How does a small protein cover a greasy patch that is ringed with charge? That is the problem posed by this site on a DinB-like domain-containing protein from Gemmatimonadota, where a helical surface of alanine, glycine and valine lies among arginines, a lysine and several histidines. A binder has to bury the nonpolar part while leaving the polar groups with partners or with water. Every structure and binding effect described here is computed, and none is measured.

The target sequence, which may be one domain of the protein: MHSRLAELSAHLAHQRRILLDVASSVPADSWQTRPGDGDGWSVSEILEHLYRVERGAAAVLTKRIAKAREAGHPEETESGSVLGTLEQFRVSELDRKLVAPELVRPTENADRETVERWLAESRAALDAAIATGDGLALGTIRHTHLRFGELDLYQWLLFVAEHEKRHTAQLRDVARQLVPAS

The starting design, a 66-residue minibinder with three helices: MSFDYEKFLEENVPDILRIFGEEPRKEFGLSREELEEIFREFLKTLSEEELDRLFEAFVNEVLAYV

Each design makes one or more swaps in the running best and is compared with it. The swapped residues always belong to the binder.

What does N60S/Y65H do to the starting design? Binder N60, in helix 3, hydrogen-bonds to target H143 and rests against L146. Binder Y65, in the tail after that helix, lies against target A100, P101 and V104.

Prediction: The pair weakens binding greatly, and the starting design remains the running best. The variant has no reliable modelled placement on the target, so its contacts cannot be read and neither swap can be singled out.

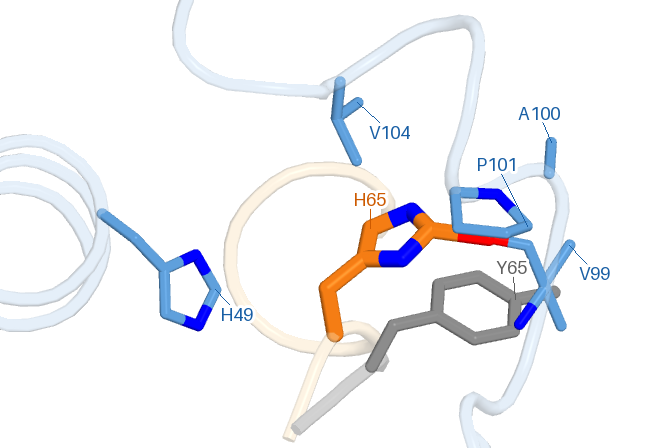
Y65H near target A100, P101 and V104, with the old side chain gray, the new one orange and the target's residues blue. These views use one predicted model apiece and draw its polar contacts as dashes; the text counts only contacts that most of the models share.

How does E56R/V66D fare? Binder E56, in helix 3, forms salt bridges with target K63 and R64. The terminal V66 touches target L94 and H163, and its backbone hydrogen-bonds to R166.

Prediction: This design scores far below the running best and is dropped. Again no trustworthy pose emerges. Arginine would face two positive side chains, and aspartate would bring charge to a partly nonpolar spot, so either or both could be responsible.

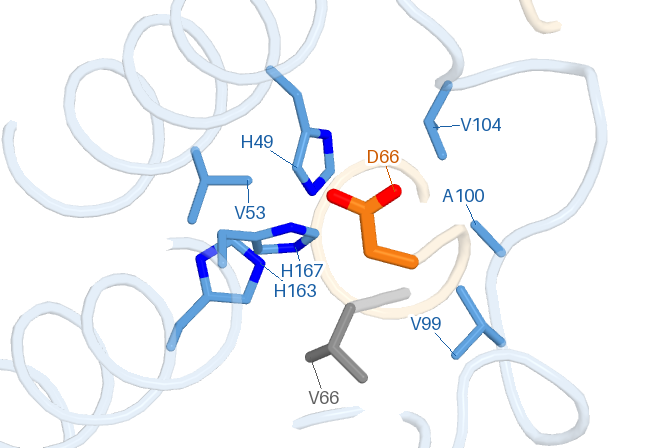
V66D, with the variant laid onto the earlier design's pose, near target H49, V53, H163 and H167.

What about Y5H/F58Y/Y65H? Binder Y5, in helix 1, leans on target K63, and F58, in helix 3, has no lasting target contact. Binder Y65 still lies against target A100, P101 and V104.

Prediction: Together these swaps strengthen binding greatly, and the design becomes the running best. Binder H5 stays against target K63 and adds a hydrogen bond to it, while Y58 only grazes target R52. Binder H65 touches target L103 and makes backbone hydrogen bonds with H49 and H163.

Helix 1 also changes partners. Binder N12 moves its hydrogen bond from target R55 to R52, and binder E11 replaces D15 in a salt bridge with target R55. Binder R18 no longer crowds the like charge of target R52 and bonds to the backbone of V104. This better polar matching may explain the gain, but no one swap can be credited, particularly as Y65H also appeared in the much lower-scoring N60S/Y65H.

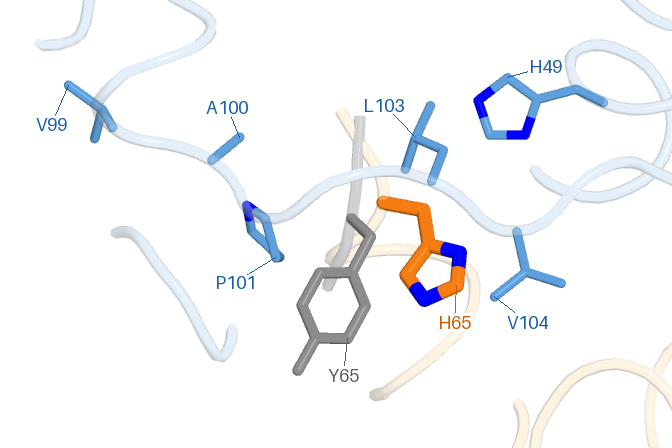
Y65H beside target H49, A100, P101, L103 and V104.

Does E22R matter? Binder E22 sits in helix 1 and has no regular contact with the target.

Prediction: The swap strengthens binding and is carried forward. Binder R22 makes no lasting target contact either, although the distant binder V66 picks up contact with target L94. The contacts do not explain the gain, which might reflect a change in the binder's own charge balance.

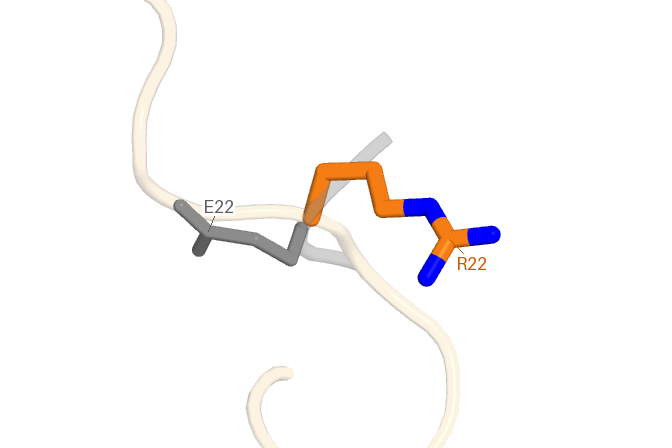
E22R, with no target residue close enough to be drawn.

What happens with M1F/E56N? Binder M1, at the start of the chain, brushes target A66 and E70. Binder E56 holds its salt bridges to target K63 and R64.

Prediction: The design scores about level with the running best and is not kept. Binder F1 settles against target T62 and A66, while binder F3 loses T62 and N56 only skims target K63. Either the salt bridges contribute little, as is common for exposed ones, or the new ring offsets their loss.

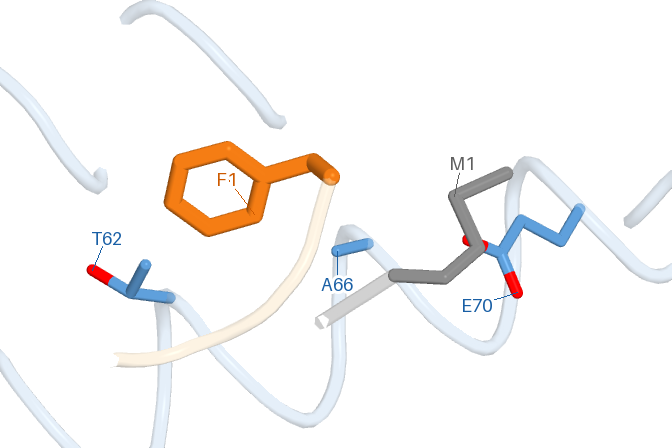
M1F next to target T62, A66 and E70.

What is the effect of V66Q? Binder V66 now nestles among target L94, R147, F148, F159 and H163, with backbone hydrogen bonds to R166 and H167.

Prediction: Binding is essentially unchanged, and valine stays. Binder Q66 retains only the contact with target H163 and the backbone bond to R166, and binder H65 loses target L103. This suggests that the valine's wider nonpolar contacts are dispensable, at least when the replacement is uncharged.

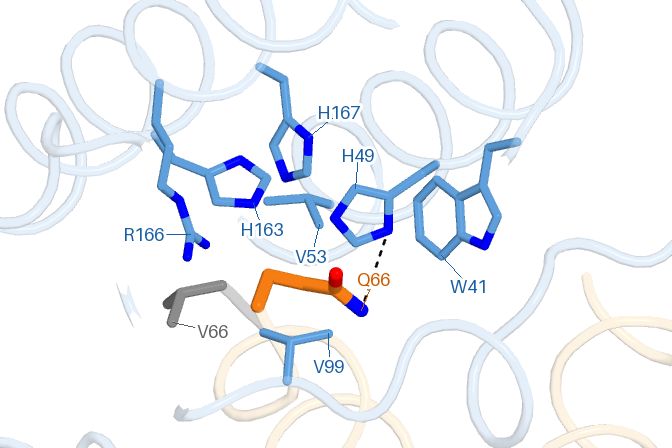
V66Q among target H49, V53, H163, R166 and H167.

How does N60S behave alone? Binder N60 still hydrogen-bonds to target H143 and rests against L146.

Prediction: It scores about the same as the running best, which stands. The shorter S60 still reaches target L146 but gives up the bond to H143, and binder V66 loses target L94. That hydrogen bond seems optional here. The earlier drop with N60S/Y65H may therefore have depended on the combination or on the rest of the starting sequence.

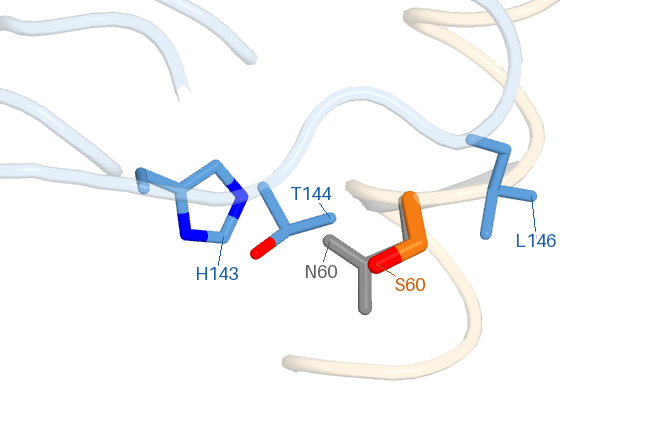
N60S beside target H143, T144 and L146.

Where does F42K/V59T lead? Binder F42, in helix 2, makes no sustained target contact. Binder V59, in helix 3, sits against target V60.

Prediction: The pair scores above the running best and takes its place. Binder K42 has no lasting target contact, T59 keeps the contact with target V60, and binder F55 gains contact with that same valine. Threonine has much the same shape as valine, which probably preserves the fit, and lysine may suit helix 2 better than a nonpolar ring. The gain cannot be assigned to either swap.

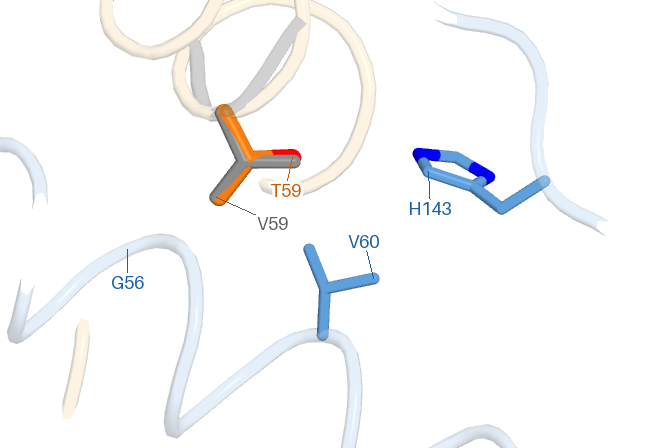
V59T near target G56, V60 and H143.

What does N12T change? Binder N12, in helix 1, hydrogen-bonds to target R52.

Prediction: This single swap weakens binding greatly and is discarded. Binder T12 merely grazes target R55, and the binder shifts on the target. Binder E11 loses its salt bridge to target R55, D15 takes it over, and binder R18 again approaches the like charge of target R52. Asparagine's amide probably holds helix 1 in register with R52 in a way that the shorter, branched threonine cannot.

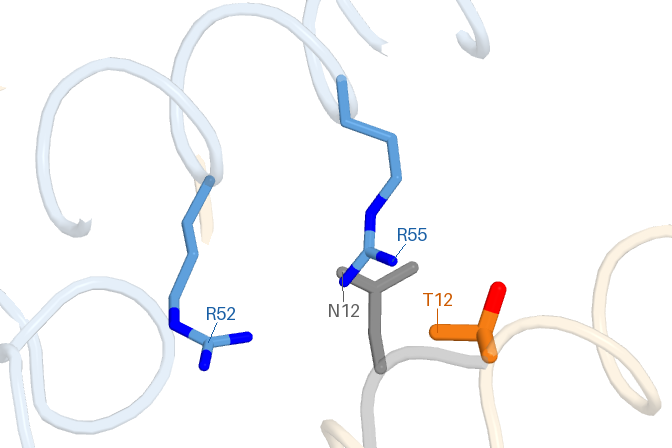
N12T facing target R52 and R55.

And N12T/V13I/L54I? Binder N12 bonds to target R52, whereas binder V13 in helix 1 and L54 in helix 3 have no regular target partners.

Prediction: The design scores far below the running best and is set aside. Neither isoleucine engages the target. Binder T12 does form a hydrogen bond, but to target R55, and the pose shifts with the same exchange of salt bridges and the same crowding of arginines. N12T could account for the whole drop, and a bond to R55 appears to be no substitute for one to R52.

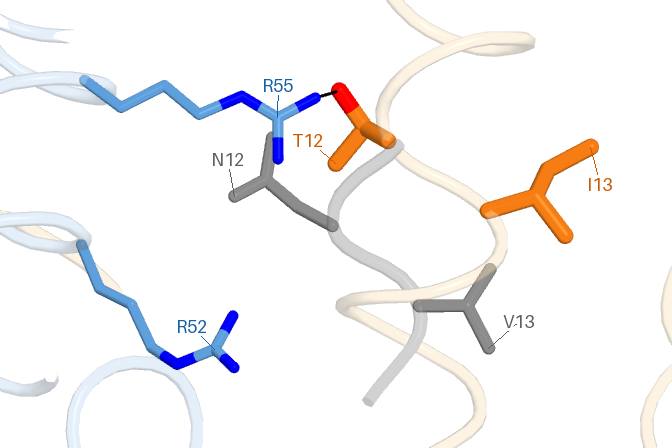
N12T and V13I near target R52 and R55.

Does L51K make a difference? Binder L51 lies in helix 3 without a persistent target contact.

Prediction: Binding holds about steady, and the swap is not adopted. Binder K51 likewise stays clear of the target, while binder F8 gains contact with target G56. The position seems far enough from the interface to accept a charge.

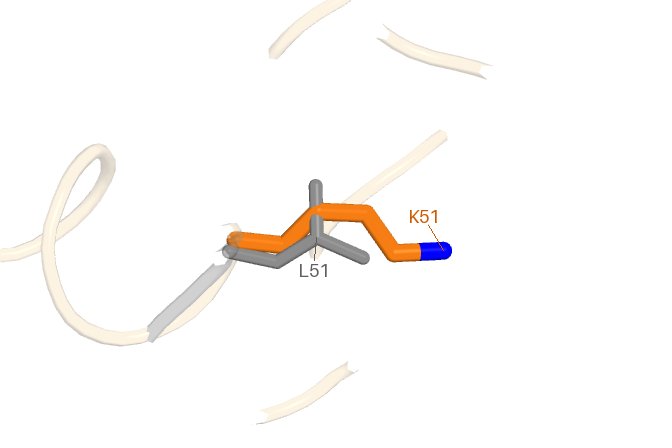
L51K, with no target residue near enough to be shown.

What comes of M1L/F55G/N60Y? Binder M1 brushes target E70, and binder F55, in helix 3, covers target A59, V60 and K63. Binder N60 contacts target H143 and L146.

Prediction: These swaps weaken binding greatly, so the running best is unchanged. No dependable pose is found. Glycine removes a ring from the nonpolar patch and tends to loosen helices, and tyrosine may be too bulky where serine was tolerated. Both explanations are plausible, but neither is isolated.

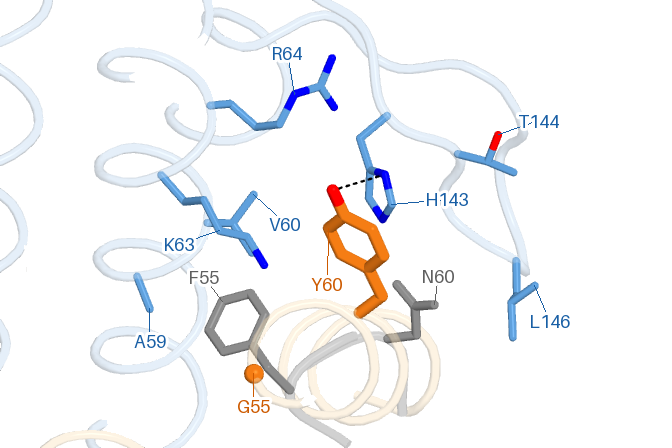
N60Y and F55G near target A59, V60, K63, H143 and L146.

How about N12T/R32Q? Binder N12 bonds to target R52. Binder R32, in helix 2, lies along target T107 and hydrogen-bonds to its backbone.

Prediction: This pair scores far below the running best and is not retained. Binder Q32 has no lasting target contact, T12 hardly reaches target R55, and the pose shifts again. Binder R18 trades its bond to target V104 for one to T107 and nears R52. Since N12T causes a large drop alone, the cost of R32Q is unknown.

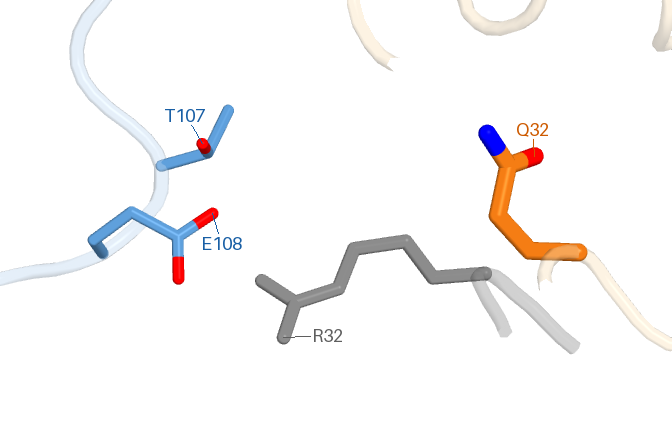
R32Q beside target T107 and E108.

What follows from P14F/R22E/L63S? In helix 1, binder P14 skims target R52, T107 and E108, and binder R22 has no regular target partner. Binder L63, in helix 3, fits among target V53, G56, A57 and W156, with a backbone hydrogen bond to H145.

Prediction: Binding weakens sharply, and the design is dropped. Binder F14 meets target E108, E22 stays out of contact, and binder R32 loses its bond to target T107. Binder S63 keeps the backbone bond and touches target W156, but no longer reaches V53, G56 or A57. Underfilling that hollow is a likely cause, although R22E also reverses an earlier gain and P14F may disturb helix 1.

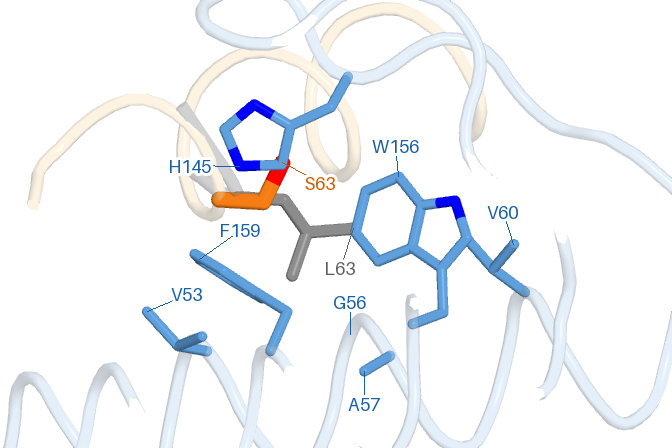
L63S among target V53, G56, A57, H145 and W156.

What does S2L/F55M/E61Y do? Binder S2, near the start of the chain, grazes target E70. In helix 3, binder F55 covers target A59, V60 and K63, and binder E61 brushes target L146.

Prediction: The design scores far below the running best, which stays in place. Binder L2 finds no lasting partner, Y61 only skims target V104, and binder R32 loses hold of target T107. Binder M55 keeps target A59 and K63 but misses V60. A flexible methionine may cover this patch less well than a flat ring, though the other swaps could share in the loss.

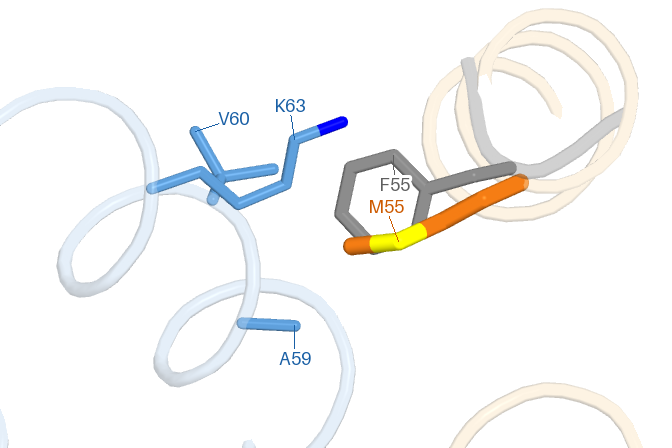
F55M over target A59, V60 and K63.

What is the effect of P24I? Binder P24, in helix 1, has no sustained contact with the target.

Prediction: There is no appreciable change in binding, and proline stays. Binder I24 also remains out of contact. Binder E11 gains contacts with target R52 and R55, and binder P14 with target T107, apparently adjustments too small to matter.

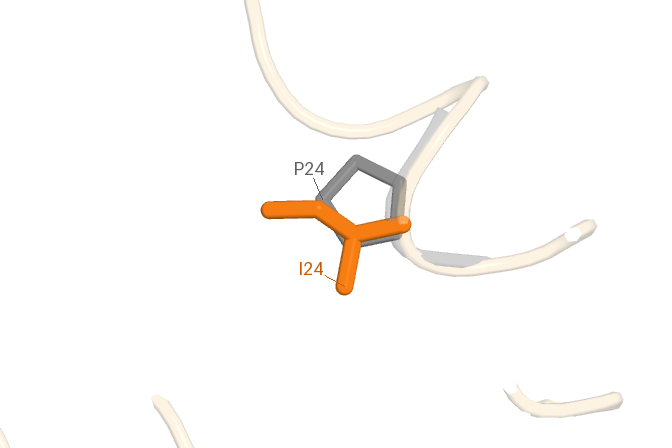
P24I, with no target residue within drawing range.

The best design overall carries Y5H/E22R/F42K/F58Y/V59T/Y65H. It is predicted to bind far more strongly than the starting design, and its interface is modelled with confidence.

Its sequence: MSFDHEKFLEENVPDILRIFGREPRKEFGLSREELEEIFREKLKTLSEEELDRLFEAYTNEVLAHV

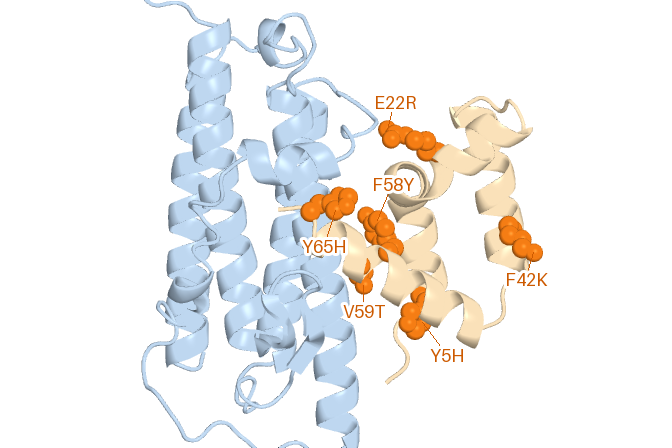
The whole final complex, with the target pale blue, the binder pale orange and the side chains that differ from the start as orange spheres.

For this target, the predictions favor a nonpolar center supplied by binder helix 3. Binder L63 fills the hollow formed by target V53, G56, A57 and W156, binder F55 covers target A59 and V60, and a small branched residue at binder position 59 sits beside it. Designs that replace L63 or F55 score far lower, though always with other swaps present.

Around that center, the predictions favor well-placed polar partners. The clearest case is binder N12 bonding to target R52, in an arrangement that pairs binder E11 with target R55 and keeps binder R18 away from R52. The best design also sets binder H5, D52 and E56 against target K63, binder R32 against target T107, and its H65 and V66 tail against target H49, H163 and R166. Away from the interface, arginine is favored over glutamate at binder position 22, for reasons the contacts do not reveal.

Binder positions 24 and 51 appear tolerant, as do serine at 60 and glutamine at 66 in the improved designs. The predictions argue most directly against threonine at binder position 12. With less certainty, they argue against shrinking the side chains at 55 and 63, or placing a positive charge at 56, a bulky ring at 60 or a negative side chain at 66.